Side-chain changes in a nanobody against a Cellulophaga PH domain-containing protein

The target was a PH domain-containing protein from Cellulophaga. The site lay on its helices, where acidic and basic side chains flanked a largely uncharged stretch.

Target sequence: MRTFNLTESDTTILLKKDKAEIENWIENLEFINTELEYFTEIETKILKDNSINQLIQTLKRGNTLKLGILYRCESNMSKIRECDSMQCDTYYLNNHEKNRTSYLEHMKLCYQLKTKIYDNLLKFKVT

The binder began as this 113-residue nanobody: DVQLVESGGGLVQPGGSLRLSCAASESISSSYQMAWYRQGPGEQRELVAVIFSDGSIDYADSVKGRFTISRDNAKNMVYLLMSNLRPEDTAVYYCNRNAAKPWGQGTQVTVSS

Predicted structure:
Amino acid sequence: MRTFNLTESDTTILLKKDKAEIENWIENLEFINTELEYFTEIETKILKDNSINQLIQTLKRGNTLKLGILYRCESNMSKIRECDSMQCDTYYLNNHEKNRTSYLEHMKLCYQLKTKIYDNLLKFKVT
Amino acid sequence: DVQLVESGGGLVQPGGSLRLSCAASESISSSYQMAWYRQGPGEQRELVAVIFSDGSIDYADSVKGRFTISRDNAKNMVYLLMSNLRPEDTAVYYCNRNAAKPWGQGTQVTVSS
């Protein structure tokens, strides 16, 4: 849990909230890597569907690249405490909004894959 | 569980070269993406290089032209050839399949004169 000092500036509060959001996104994407390993096994052993395999590989790539970006962003946000200008603050705040849009688009694709996998599994009998 | 064991680190002078190795306990066929990460003192983990399932490769800007990732699926090995090493490359280097937890112990690379 993060707490804030009531005397902190609005900009400082926003940057701290953005850092916490990045940390949460990283945790979520790290778990999605684990889910994608499970989905790979399900496709290989049960579904045997090349179109699903290709979708899994596409999302593995996207997930890896987005994690790399977010790790770098988290590292750069430690440097914000040394940031002492409105231009510097604005840069980090605007970059975070871009990252949020990209993250949400990626998560939408991951949910669509998950739904597709569940729908296909419901068509199979398990012995 | 796949187990990944990194090796080949050491102390090297600036401008030197090292070849890191990653041995996998299970197949690392082309359907798996394989990557190298590094973490310097007090730093967050950084993606250094990745080979994707379609064979394409991506490098961090800081290492482009100096590092080469490769894989030998017959031997279940992934390599990172590091050339023209700089003090900034000092870190613990980790090999990973699909960036899934848990992370191994890694191999230390130290670049100093």
């Amino acid at each position: 849990m993060r707490t804030f000092n009531l005397t902190e500036s609005d900009t400082t509060i926003l940057l701290k909230k953005d850092k916490a959001e990045i940390e949460n996104w990283i945790e979520n994407l790290e778990f999605i890597n684990t889910e994608l390993e499970y989905f790979t096994e399900i496709e290989t052993k049960i579904l045997k569907d090349n179109s699903i395999n290709q979708l899994i590989q596409t999302l593995k790539r996207g997930n890896t690249l987005k994690l790399g970006i977010l790790y770098r962003c988290e590292s750069n946000m430690s440097k914000i405490r040394e940031c002492d200008s409105m231009q510097c603050d604005t840069y980090y705040l605007n970059n975070h909004e871009k990252n949020r849009t990209s993250y949400l688009e990626h998560m939408k694709l991951c949910y669509q894959l998950k739904t597709k996998i569940y729908d296909n599994l419901l068509k199979f009998k398990v012995t | 569980d796949v187990q990944l064991v990194e090796s080949g680190g050491g102390l090297v002078q600036p401008g030197g070269s090292l070849r890191l190795s990653c041995a996998a306990s299970e197949s690392i066929s082309s359907s798996y993406q394989m990557a190298w990460y590094r973490q310097g003192p007090g730093e967050q983990r950084e993606l250094v290089a990745v080979i994707f399932s379609d064979g394409s490769i991506d490098y961090a800007d800081s290492v482009k032209g100096r590092f080469t990732i490769s894989r030998d699926n017959a031997k279940n090995m992934v390599y990172l050839l590091m050339s023209n090493l700089r003090p900034e490359d000092t870190a613990v280097y980790y090999c990973n399949r699909n960036a899934a937890k848990p992370w191994g112990q890694g191999t230390q690379v130290t670049v100093s004169s």

Numbering ran sequentially along each chain, without an antibody scheme. All structures and effects on binding were computed, not measured. Each design was built on the best one so far, the incumbent, and compared with it.

In the starting model, the binder's CDR2 loop met target Q57, R61, T64 and L65, CDR1 reached target K60 and T64, and CDR3 lay against target N33 and E37. The framework also took part, notably around target G68 and Y71.

The first design made the changes D54Y/R97W/A99Q. Binder D54 and R97 had formed salt bridges with target R61 and E37, respectively, and binder A99 had a backbone hydrogen bond to target N33. Predicted affinity decreased. The binder could not be placed reliably, though trading two charge pairs for bulky aromatics was a plausible cost.

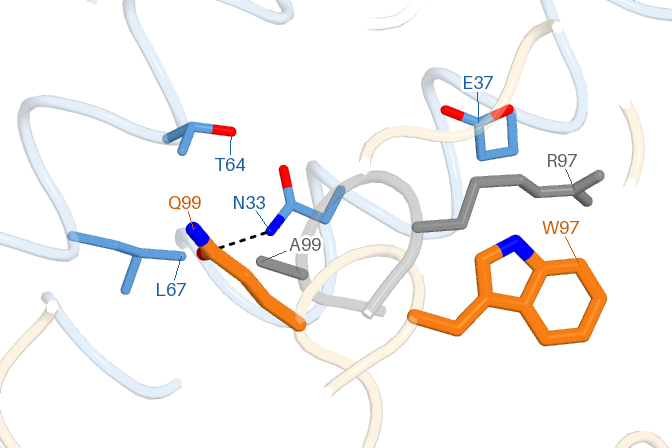
A99Q and R97W, with old side chains in gray, new ones in orange, and target N33, E37, T64 and L67 in blue. The close-ups each come from a single predicted structure, whose polar contacts are dashed; the text goes by what most predictions agree on, which may be fewer bonds.

Next came Q33H, in CDR1, where the glutamine had rested against target K60 and hydrogen-bonded to target T64. The change decreased predicted affinity. No dependable structure emerged; in this setting, the more rigid histidine may have been unable to reproduce the glutamine's bond.

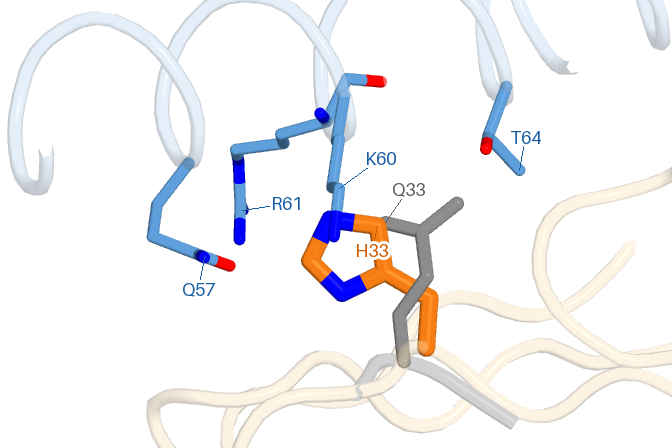
Q33H beside target Q57, K60, R61 and T64.

Q33L/F52Y/A99G/K101D altered all three loops. Besides Q33 and A99, it replaced binder F52, which lay across target R61, T64 and L65, and binder K101, which grazed target E30. Predicted affinity fell, and the binding geometry was uncertain. An aspartate near target E30 could have been repelled, but no single change could be blamed.

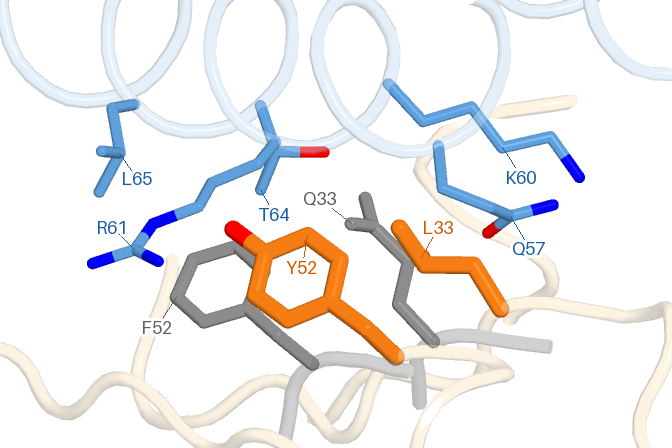
F52Y and Q33L with target Q57, K60, R61, T64 and L65.

S56N exchanged a CDR2 serine that hydrogen-bonded to target R61. The result was a decrease in predicted affinity. The asparagine's contacts could not be established, although its greater length might have suited that bond less well.

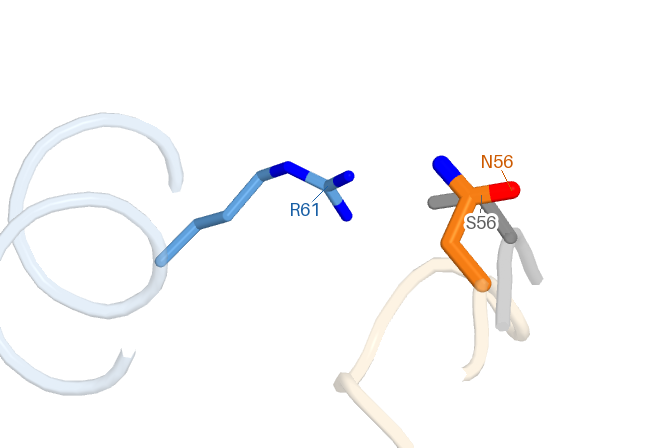
S56N next to target R61.

A99R put a long, charged side chain on the CDR3 residue that had a backbone hydrogen bond to target N33. Predicted affinity went down, leaving the starting design as the incumbent. Crowding was a possible reason, but there was no trustworthy structure to confirm it.

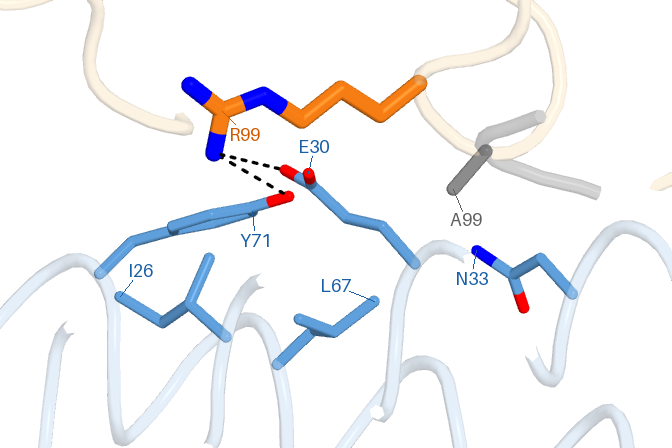
A99R among target I26, E30, N33, L67 and Y71.

N98D changed the neighboring CDR3 residue, which had hydrogen-bonded to target E37, made a backbone hydrogen bond to target N33, and leaned on target E37 and K60. Predicted affinity increased, and this design became the incumbent. The aspartate gave up those hydrogen bonds and formed a salt bridge with target K60, while binder Q33 lost its contact with that lysine. The new charge pair probably outweighed the losses.

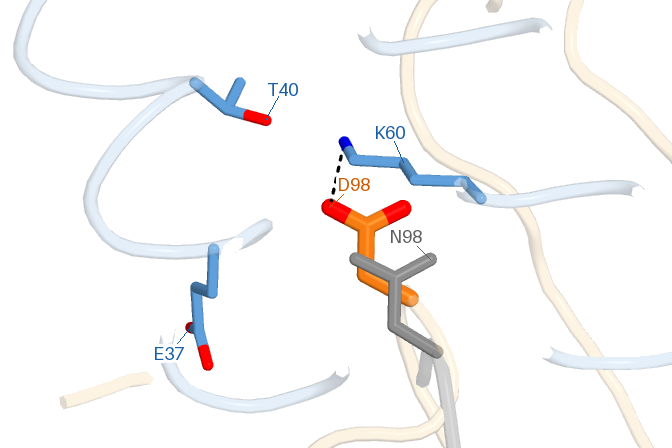
N98D with target E37, T40 and K60.

On that background, Q33H/K101R replaced the binder glutamine bonded to target T64 and a CDR3 lysine that now only brushed target E37. Predicted affinity decreased sharply. With no reliable placement of the binder, contacts could not explain the size of the drop.

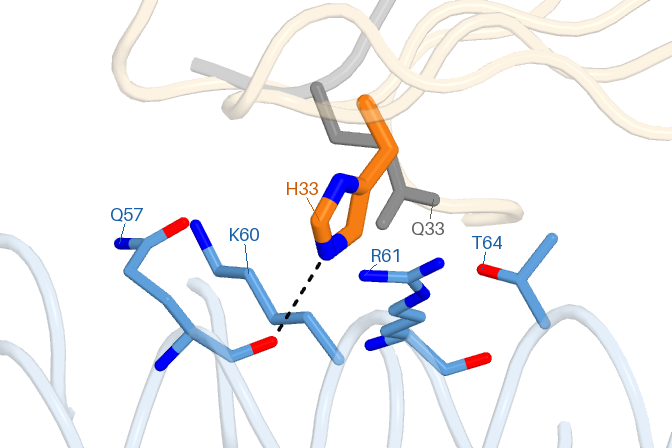
Q33H near target Q57, K60, R61 and T64.

D58E/A100L lengthened two binder side chains: D58 in CDR2, which touched target L65, and A100 in CDR3, which touched target E37. The pair increased predicted affinity and was carried forward. Binder E58 stayed against target L65, the leucine reached target N33 as well as E37, and binder K101 gained a salt bridge with target E30. Broader packing and the added charge pair may both have helped, though the two changes were not tested separately.

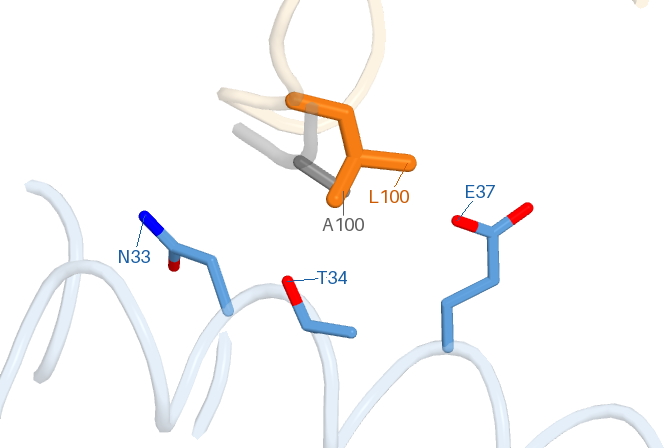
A100L alongside target N33, T34 and E37.

The next design was S31F/F52E/S53D/A99F. Binder S31 had skimmed target Q57, and binder S53 had hydrogen-bonded to it. The binder's F52 still covered target R61, T64 and L65, and its A99 kept the backbone bond to target N33. A large decrease in predicted affinity followed, and the complex could not be modelled with confidence. Replacing a packed ring with a carboxylate was one likely cost, and added bulk at binder position 99 may have been another.

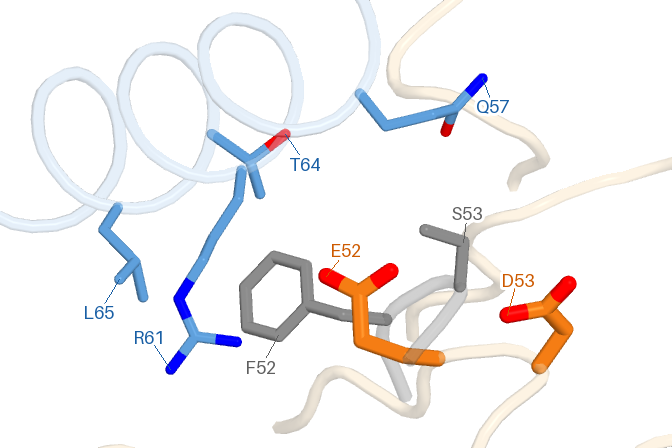
F52E and S53D laid onto the earlier design's pose, with target Q57, R61, T64 and L65.

S31K/Q33H/A99G/K101R involved CDR1 and CDR3. In the incumbent, binder S31 scarcely reached target Q57, binder Q33 contacted target K60 and T64, binder A99 had its backbone bond to target N33, and binder K101 paired with target E30. Predicted affinity increased, and all four changes were kept.

The binder shifted on the helices. Its K31 formed a salt bridge with target E41, its H33 lay against target K60 and T64, and its G99 lightly touched target T64 and Y71. Binder R101 formed salt bridges with target E30 and E74, and met target Y71 through packing and a backbone hydrogen bond. Q33H had lowered predicted affinity both alone and with K101R, so context evidently mattered. Perhaps the flexible glycine or the new lysine allowed a pose that accommodated them.

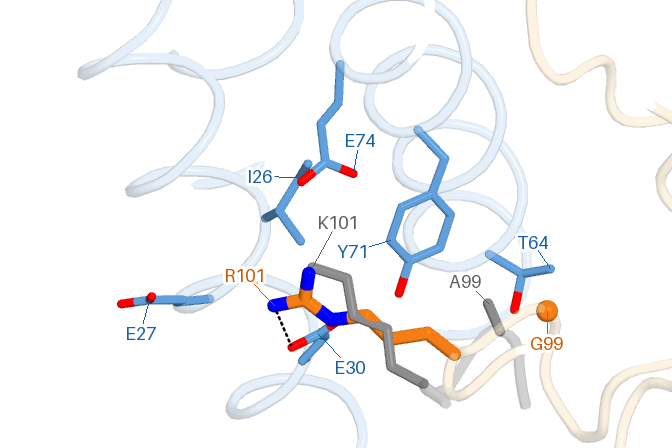
K101R and A99G, with the old binder laid onto the new pose, near target I26, E27, E30, T64, Y71 and E74.

D98N then restored the original CDR3 asparagine. The aspartate had held a salt bridge with target K60, a hydrogen bond to target N33 and a backbone hydrogen bond to target T64, while sitting close to the like charge of target E37. Predicted affinity dropped steeply. The asparagine hydrogen-bonded to target E37 instead, and the pose moved, taking framework contacts away from target G68, R72 and N76 while adding others. In this background, relieving the repulsion apparently did not repay what was lost.

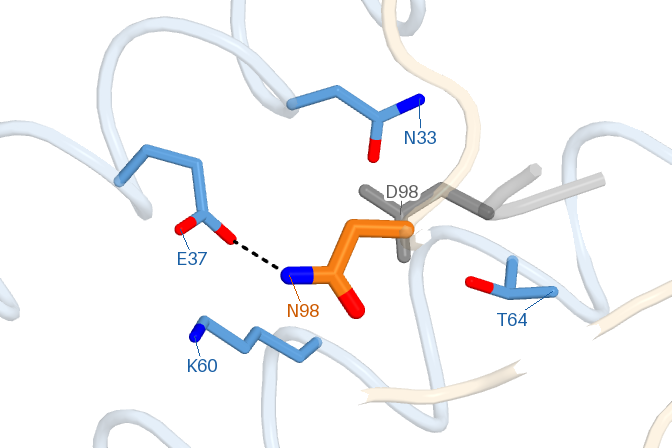
D98N with target N33, E37, K60 and T64.

E58G/D98I removed a CDR2 glutamate in marginal contact with target R61 and replaced the same aspartate, with its bonds to target N33, K60 and T64. This greatly decreased predicted affinity. No clear binding mode was found, but an isoleucine side chain can form neither hydrogen bonds nor salt bridges and was probably a poor match for such polar surroundings.

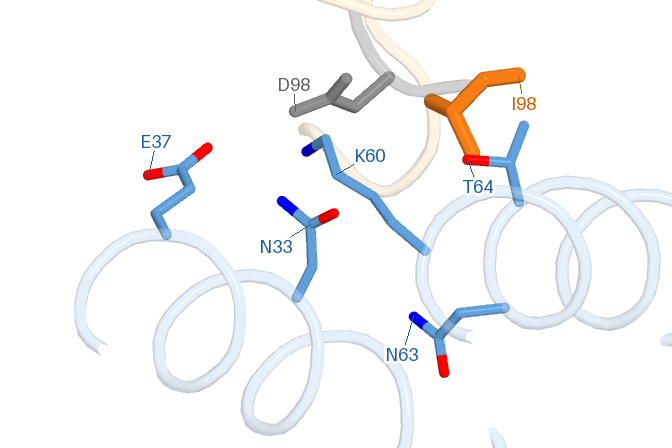
D98I laid onto the earlier design's pose, with target N33, E37, K60, N63 and T64.

S53T/D98N/L100Q changed that aspartate together with binder S53, which hydrogen-bonded to target Q57, and binder L100, which now lay against target E30, N33 and L67. Predicted affinity rose, making this the incumbent.

Binder T53 kept the bond to target Q57, and binder N98 bonded to target E37. Binder Q100 hydrogen-bonded to target N33 while resting on target E30 and Y71. Elsewhere, binder Y32 and V50 gained contacts with target E37 and T64, respectively, and binder H33 bonded to the backbone of target K60. Since D98N alone had been so costly, one or both companion changes evidently compensated. A reasonable inference was that the glutamine took over the aspartate's bond to target N33.

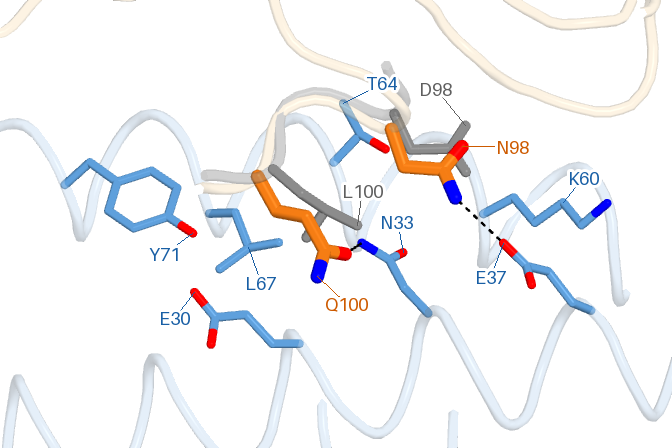
L100Q and D98N with target E30, N33, E37, K60, T64, L67 and Y71.

Y32K/F52W/R101N replaced the CDR1 tyrosine on target E37, the CDR2 phenylalanine on target R61, T64 and L65, and the CDR3 arginine engaging target E30 and Y71. Predicted affinity decreased by a wide margin. The new contacts were unresolved, but asparagine could not have kept the salt bridge to target E30, and tryptophan may have been too large.

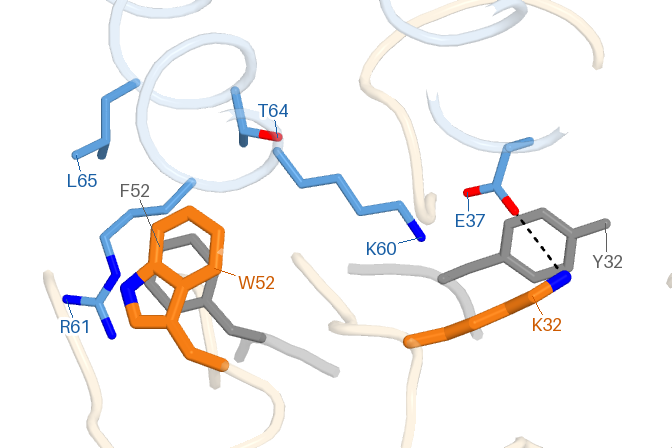
F52W and Y32K with target E37, K60, R61, T64 and L65.

Y32R/F52L/N98M/R101K altered those same three contact residues, plus binder N98, the hydrogen-bond partner of target E37. Predicted affinity was far lower than the incumbent's, and no credible pose was obtained. Lysine preserved arginine's charge without its flat, stacking end group, and methionine lacked asparagine's amide, but the separate effects were unknown.

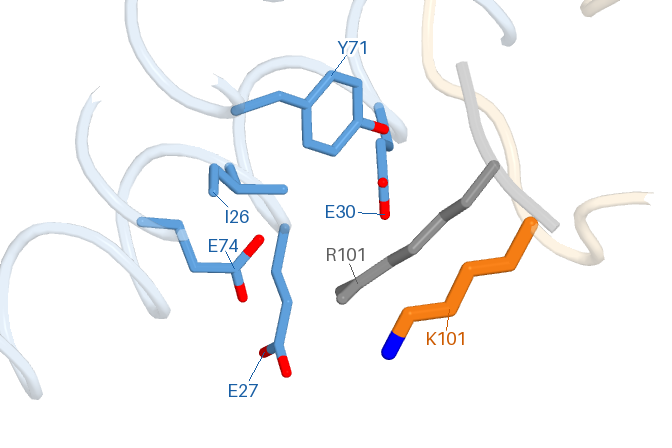
R101K laid onto the earlier design's pose, with target I26, E27, E30, Y71 and E74.

F52A removed only the CDR2 ring that spanned target R61, T64 and L65. The decrease in predicted affinity was large. The alanine made no lasting contact with the target. Binder H33 also lost its bond to the backbone of target K60 and its packing on target T64, and binder S56 lost its bond to target R61. The ring therefore seemed both to bury surface and to hold its neighbors in place.

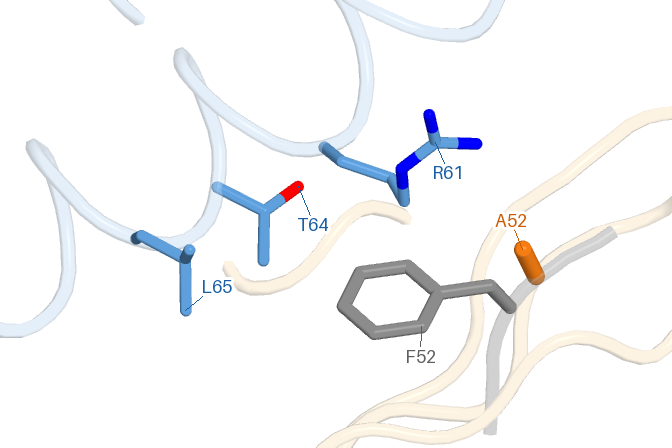
F52A facing target R61, T64 and L65.

The best design overall was the one produced by S53T/D98N/L100Q, with a confidently modelled interface and a predicted affinity far above the starting design's. Its net changes were S31K/Q33H/S53T/D58E/A99G/A100Q/K101R, binder position 98 having returned to asparagine.

Final sequence: DVQLVESGGGLVQPGGSLRLSCAASESISSKYHMAWYRQGPGEQRELVAVIFTDGSIEYADSVKGRFTISRDNAKNMVYLLMSNLRPEDTAVYYCNRNGQRPWGQGTQVTVSS

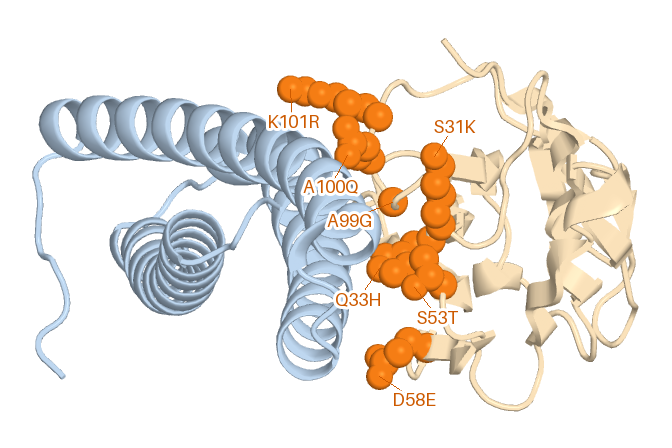
The whole final complex, with the target in pale blue, the binder in pale orange, and side chains that differ from the start as orange spheres.

Taken together, the predictions favored a phenylalanine at binder position 52, lying over target R61, T64 and L65. Every design that replaced it lost predicted affinity, although only alanine was tested alone. Around it, they favored polar CDR2 partners: a small hydroxyl side chain at 53 for target Q57, and serine at 56 and an acid at 58 near target R61. Binder framework residues Y37, L47 and W103, never varied, covered the patch at target G68 and Y71.

In CDR3, the favored arrangement had arginine at 101 for target E30 and Y71, a small residue at 99, and a side chain at 98 or 100 able to hydrogen-bond to target N33. The predictions argued against bulk at binder position 99, and, on the weaker evidence of combined changes, against hydrophobic residues at 98 or loss of the positive charge at 101. Binder H33 and the return to N98 were favored only alongside other changes, so both were best chosen together with their neighbors.